# Designing a minibinder against a PilZ domain protein

The surface covered by the binder was a stretch of β-strands and their neighbouring loops on a PilZ domain-containing protein from Pseudomonadota. The binder was a helical protein of 82 residues.

Target sequence: MQTCLSAIDARHANRHDVEYQVIAQHRRLGEFPLSIGNISASCFLGTHVRSLRRGDRVSMRLPVVGWIEAHLVWASDERAGFQFERLIRIDDFTDLLAALENK

Starting binder sequence: SSPAEEFMADLLEIVEEHAEENGASKEERDEYFDALFDLYMALQDFELTRDEVLDILRKYADEFGIDFEKFEAAYEKYLAAQ

All structures and effects here were computed by structure prediction, and none was measured. Each round mutated the reference, meaning the best design so far, and was compared with it. The first reference was the starting binder, which had no reliably predicted position on the target.

## Round 1: E to I at position 28, F to W at position 37, Q to N at position 44

Computed binding went down with these mutations in helix 2. They removed a charge, enlarged an aromatic ring and shortened an amide side chain. Neither design could be placed with confidence, so contacts could not explain the decline. The mutations were dropped.

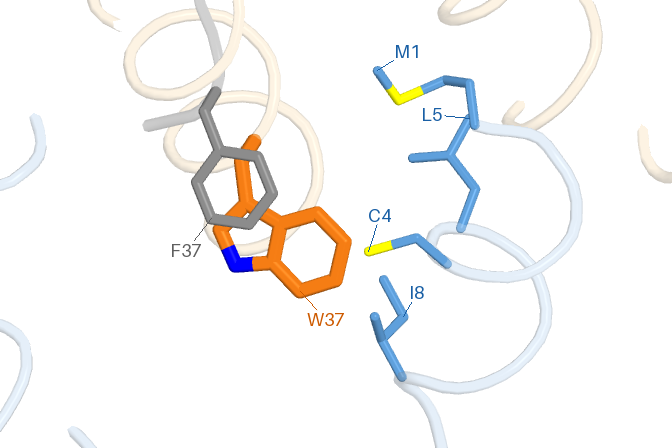
F to W at binder position 37 with target M1, C4, L5 and I8, showing the old side chain in gray, the new one in orange and target residues in blue. The close-ups each come from a single predicted structure, whose polar contacts are dashed; the text goes by what most predictions agree on, which may be fewer bonds.

## Round 2: D to E at position 34, D to Q at position 38, E to N at position 47

This variant was predicted to bind worse. It lengthened one acid in helix 2 and replaced two others, in that helix and the following loop, with neutral amides. Its placement remained uncertain, leaving the cause unknown, and the reference stayed.

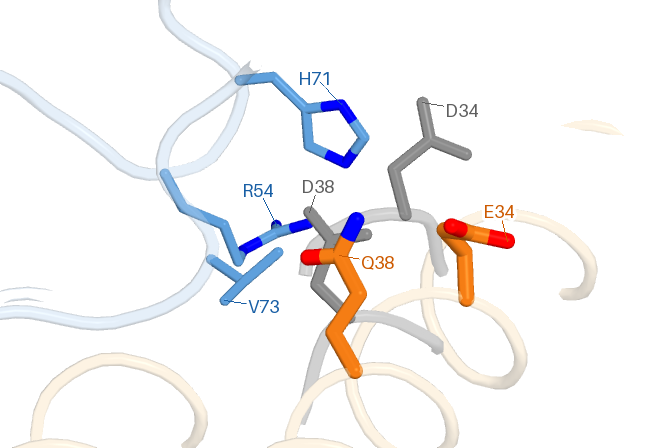
D to Q at binder position 38 and D to E at position 34, with target R54, H71 and V73.

## Round 3: D to E at position 45

Computed binding was essentially unchanged. The longer acid, in helix 2, lay against target R11 and made a backbone hydrogen bond to target R15. Contacts could now be described, but they brought no predicted advantage, and the mutation was not kept.

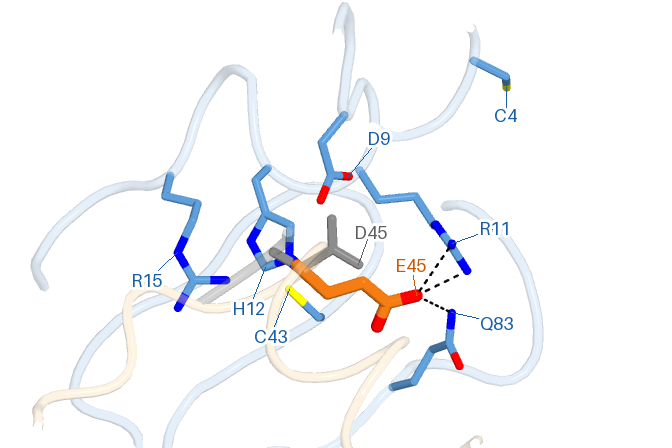
D to E at binder position 45, with target residues including R11, H12 and R15.

## Round 4: D to E at position 38

This mutation was expected to hurt binding. It kept the negative charge in helix 2 while adding a methylene group. With no dependable binding geometry before or after, the loss had no structural explanation, and D38 stayed in the binder.

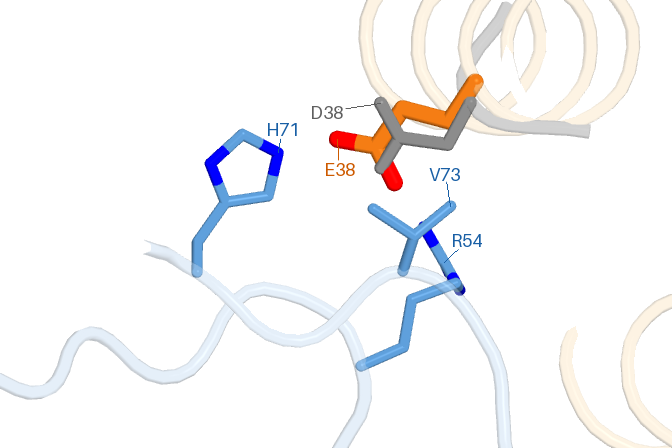
D to E at binder position 38, with target R54, H71 and V73.

## Round 5: K to Q at position 59

Computed binding went up sharply. The binder now had a defined position, with its Q59, in helix 3, hydrogen bonded to the backbone of target A75. A neutral amide can pair with an exposed strand edge, and removing lysine's positive charge may also have suited a surface bearing several arginines. This variant became the reference.

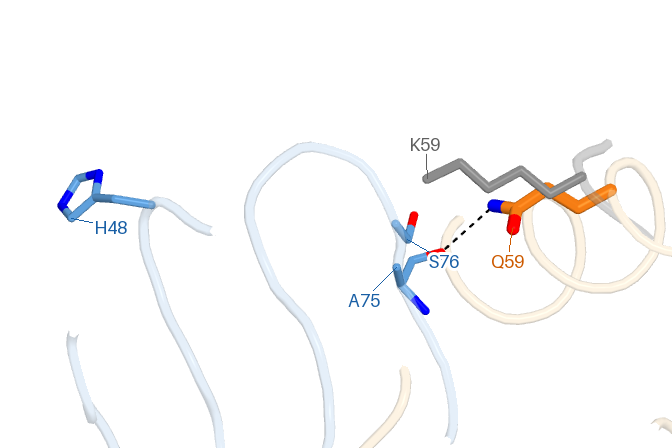
K to Q at binder position 59, with target H48, A75 and S76.

## Round 6: Y to L at position 40, I to Y at position 56

The pair was predicted to diminish binding greatly, and the binder's placement became uncertain again. Binder I56, in helix 3, had rested against target W74, whereas Y40, in helix 2, had no consistent target contact. Tyrosine may have been too bulky beside the tryptophan, although losing Y40 could also have disturbed the binder's fold. Both mutations were discarded.

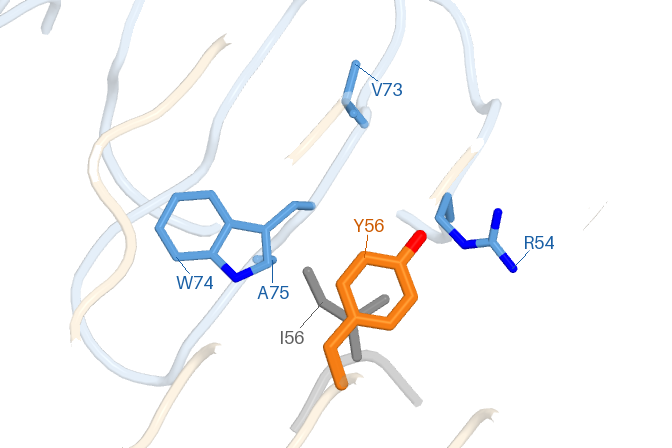
I to Y at binder position 56, with target R54, V73, W74 and A75.

## Round 7: D to E at position 45

On the reference carrying Q59, this mutation left computed binding about level. Binder D45 had hydrogen bonded to target Q83. In a shifted pose, E45 instead made a backbone hydrogen bond to target R15, hydrogen bonded to S42 and touched C43. The exchange appeared to be an even one, and the reference was retained.

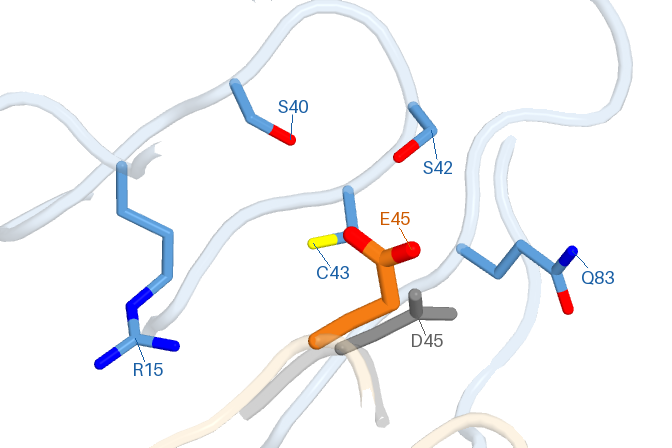
D to E at binder position 45, with target R15, S40, S42, C43 and Q83.

## Round 8: F to L at position 46

The leucine variant was predicted to bind far worse. Binder F46, in the loop after helix 2, had nestled among target C43, F44, V73, W74 and G81. The binder now took a different pose, with L46 against target R11. The broad, flat ring probably anchored the binder in a way that a smaller, branched side chain could not, and F46 was kept.

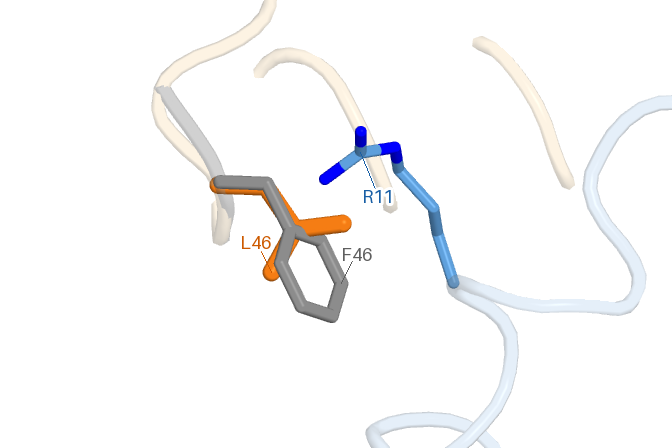
F to L at binder position 46 with target R11, the old binder laid onto the new pose.

## Round 9: D to K at position 45, E to Q at position 52, Y to D at position 78

Together, these mutations were expected to hurt binding. Binder K45 traded the hydrogen bond to target Q83 for a backbone hydrogen bond to R15 and contact with C43. In helix 3, Q52 still lay against target W74 and S76 but lacked the salt bridge that E52 had made with target R79. Position 78, in helix 4, had no lasting target contact either way. Losing acids near arginines was a plausible cause, though not an isolated one, and the variant was dropped.

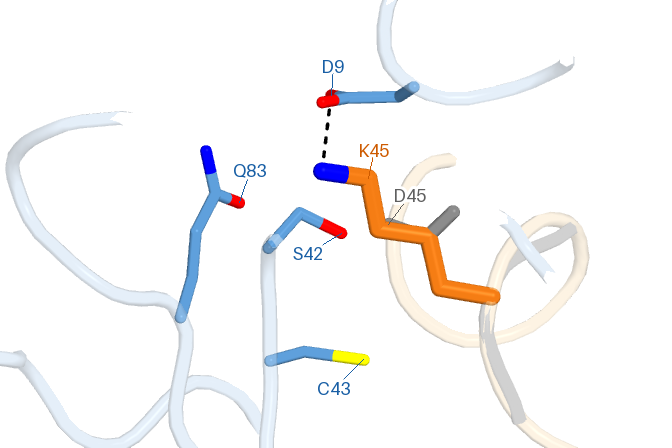
D to K at binder position 45 with target D9, S42, C43 and Q83, the old binder laid onto the new pose.

## Round 10: M to F at position 41, D to E at position 45

Computed binding went up. Binder M41, in helix 2, had only grazed target Q83, but F41 settled against C43, V73 and Q83. Binder E45 swapped the Q83 hydrogen bond for a backbone hydrogen bond to target R15, which binder F46 now also touched. Since E45 alone had made little difference in round 7, the new ring probably supplied the gain by covering more nonpolar surface. Both mutations entered the reference.

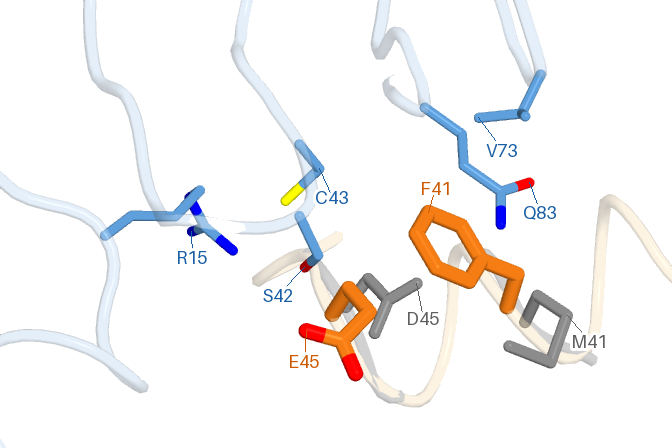
D to E at binder position 45 and M to F at position 41, with target R15, S42, C43, V73 and Q83.

## Round 11: D to W at position 34, E to Q at position 45

Predicted binding hardly moved. Binder D34 had brushed target R54, while W34 found no regular partner. As the pose shifted, Q45 touched target C43 in place of the backbone hydrogen bond to R15. Neither acid seemed essential here, but the reference stayed as it was.

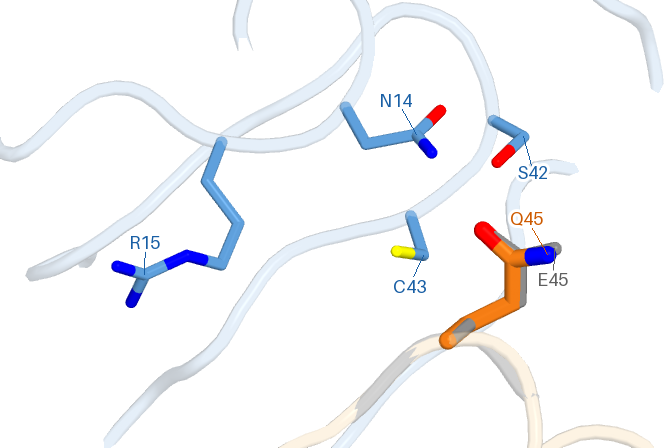
E to Q at binder position 45, with target N14, R15, S42 and C43.

## Round 12: F to W at position 46, E to T at position 52, D to Y at position 55

Computed binding fell steeply, and the binder could no longer be placed reliably. Its F46 had been surrounded by target R15, C43, F44, L45, W74 and G81. Its E52 had formed the salt bridge with target R79, and D55, in helix 3, had hydrogen bonded to target S76. Tryptophan may have overfilled the ring's site, but the loss of either acid could also have mattered. None of the mutations was kept.

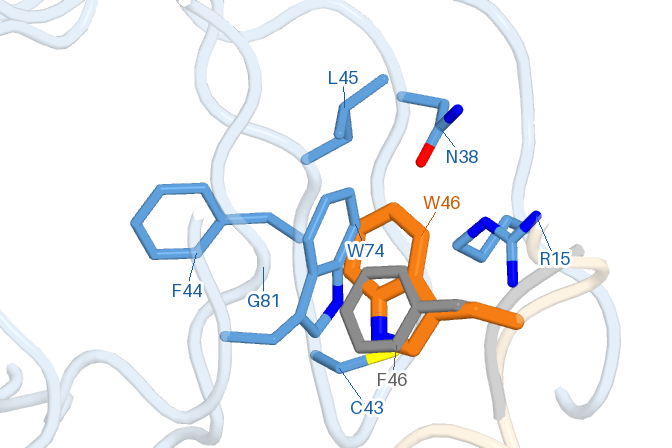
F to W at binder position 46 with target residues including C43, F44, L45 and W74, the variant laid onto the earlier design's pose.

## Round 13: D to V at position 38, D to H at position 55

These mutations were predicted to weaken binding severely. Binder V38 still touched target V73, but lacked the aspartate's salt bridge with R54 and hydrogen bond to H71. Binder H55 stayed against target S76 without hydrogen bonding to it. Elsewhere, binder F46 lost contact with target F44, and Q59 lost its bond to target A75. Mere contact apparently could not replace the polar pairings, and both aspartates were retained.

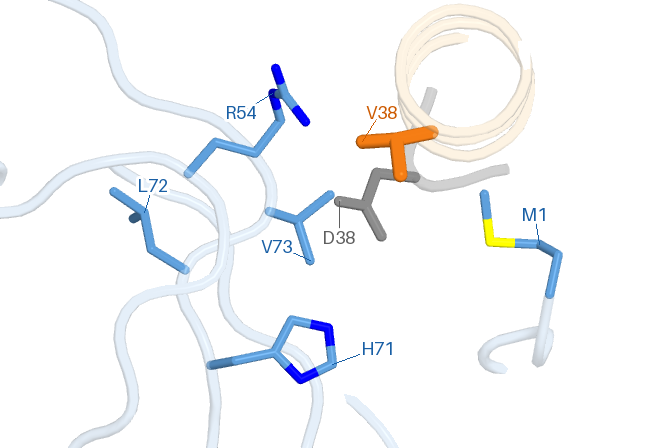
D to V at binder position 38, with target residues including R54, H71 and V73.

## Round 14: D to K at position 51

This charge reversal in helix 3 had no clear effect on computed binding. Binder D51 had lacked a stable partner, and K51 formed a salt bridge with target D77. However, binder D55 now sat close to that same target acid, so repulsion may have cancelled the attraction. The mutation was not adopted.

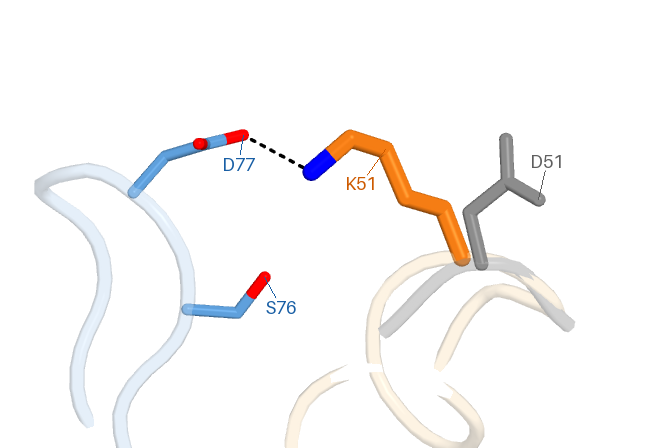
D to K at binder position 51, with target S76 and D77.

## Round 15: Y to R at position 32, F to E at position 37, E to D at position 47

The combination was predicted to boost binding. In the loop, binder E47 had only skimmed target R15 and R79, whereas the shorter D47 formed a salt bridge with R15. Positions 32 and 37, in helix 2, made no persistent target contact before or after. Binder A35 gained contact with target R54, while binder E63 lost its salt bridge to that arginine. The D47 pairing was an appealing explanation, but indirect effects of the other mutations could not be excluded. All three entered the reference.

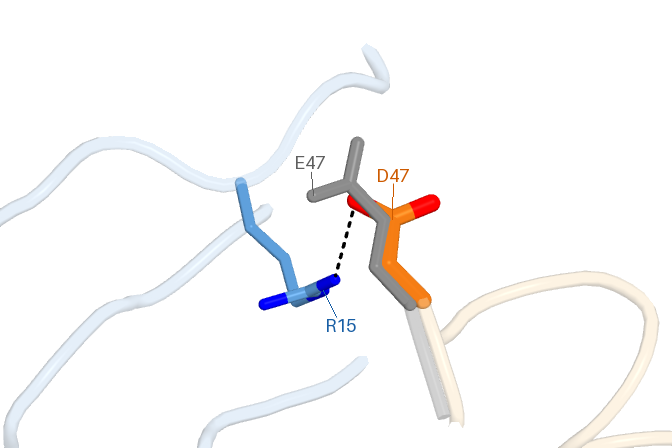
E to D at binder position 47, with target R15.

## Round 16: D to N at position 34, E to D at position 45, E to D at position 52

This variant was expected to bind much worse. Binder N34 lost the faint contact with target R54. Binder D45 kept the backbone bond to target R15 and added a salt bridge with R11. Binder D52 still paired with target R79 and gained a hydrogen bond to S76, but no longer reached W74.

The pose shifted, and target R54 parted from binder A35 and D38 to pair with E63. The new polar contacts apparently did not make up for those lost, and the variant was discarded.

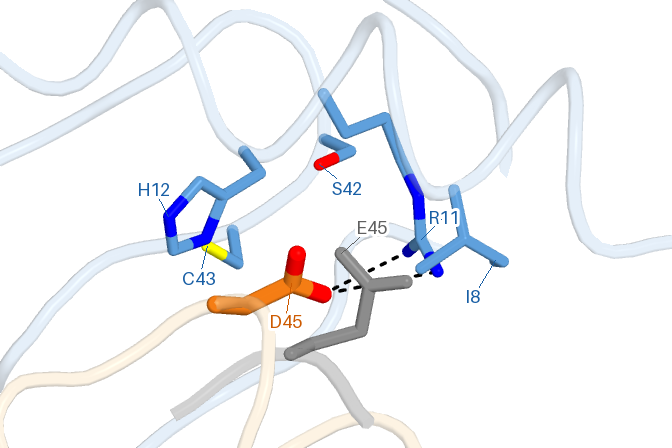
E to D at binder position 45, with target I8, R11, H12, S42 and C43.

## Round 17: E to A at position 13, F to M at position 41, Y to F at position 60

Computed binding went down markedly. Binder M41 touched target V73 and Q83 but missed S42 and C43, which the ring had covered. Position 60, in helix 3, still lay against target R54, and position 13, in helix 1, had no steady partner. Target R54 again exchanged binder A35 for E63, and binder D38 lost its hydrogen bond to target H71. The result agreed with round 10 in favoring F41, without isolating it, and the reference stood.

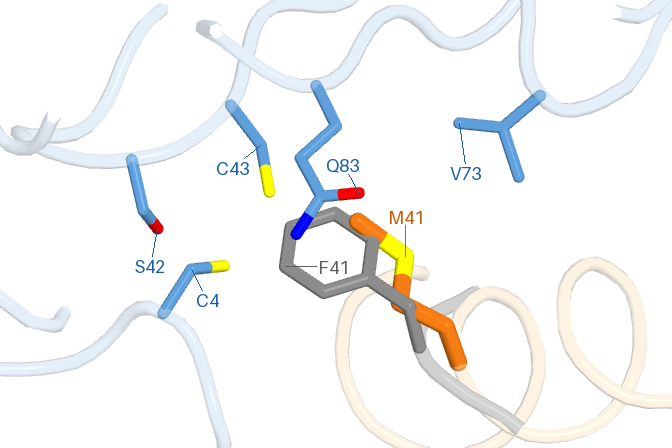
F to M at binder position 41, with target C4, S42, C43, V73 and Q83.

## Round 18: A to N at position 35, A to L at position 42, E to Q at position 63

A large drop in binding was predicted. In helix 2, N35 made only glancing contact with target R54, where alanine had fitted closely, and L42 remained against target W74. Binder Q63 gained a hydrogen bond to R54, but the pose shifted and binder D38 lost its links to target R54 and H71. Larger side chains at the alanine positions may have pushed the helix out of place. The mutations were not kept.

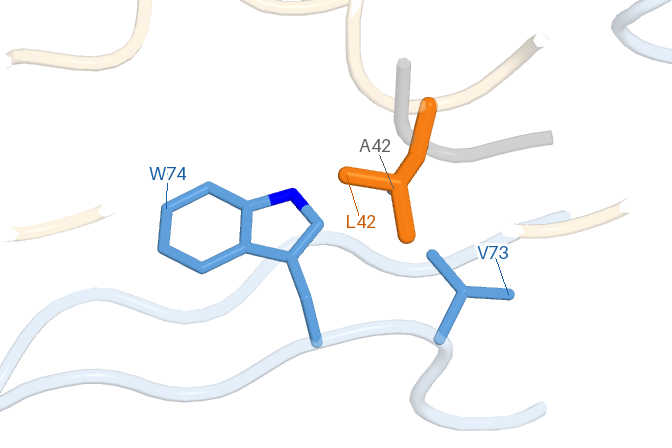
A to L at binder position 42, with target V73 and W74.

## The resulting design

The best design was the reference from round 15. It had a confidently modelled interface and was predicted to bind far better than the start. Its mutations had left R32, E37, F41, E45, D47 and Q59 in the binder.

Final binder sequence: SSPAEEFMADLLEIVEEHAEENGASKEERDERFDALEDLYFALQEFDLTRDEVLDILRQYADEFGIDFEKFEAAYEKYLAAQ

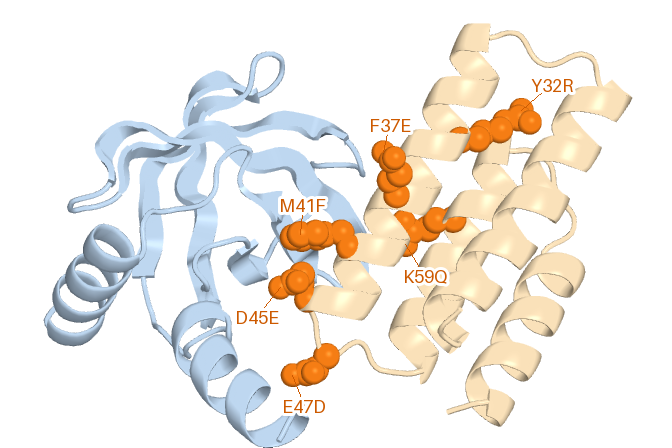
The whole final complex, with the target in pale blue, the binder in pale orange and side chains that differ from the start as orange spheres.

## What this target wants from a binder

The predictions favored a nonpolar centre over target C43, F44, V73 and W74, covered by phenylalanines at binder positions 41 and 46. Binder A42, L48 and I56 gathered around target W74.

Around that centre, they favored a neutral amide at binder position 59, bonded to the backbone of target A75, and acids facing the target's arginines. Binder D38 paired with target R54 and H71, D47 with R15, and E52 with R79, while D55 hydrogen bonded to S76. Binder A35 and Y60 also lay against target R54. Positions 34, 45 and 51 appeared more tolerant.

The clearest choices to avoid were leucine at binder position 46 and lysine at position 59. Evidence from combined mutations also argued, less firmly, against enlarging the side chains at 35, 42, 46 or 56, removing the acids at 38, 52 or 55, and shortening E52. An added salt bridge did not by itself raise computed binding when it came with nearby repulsion or a shift that broke other contacts.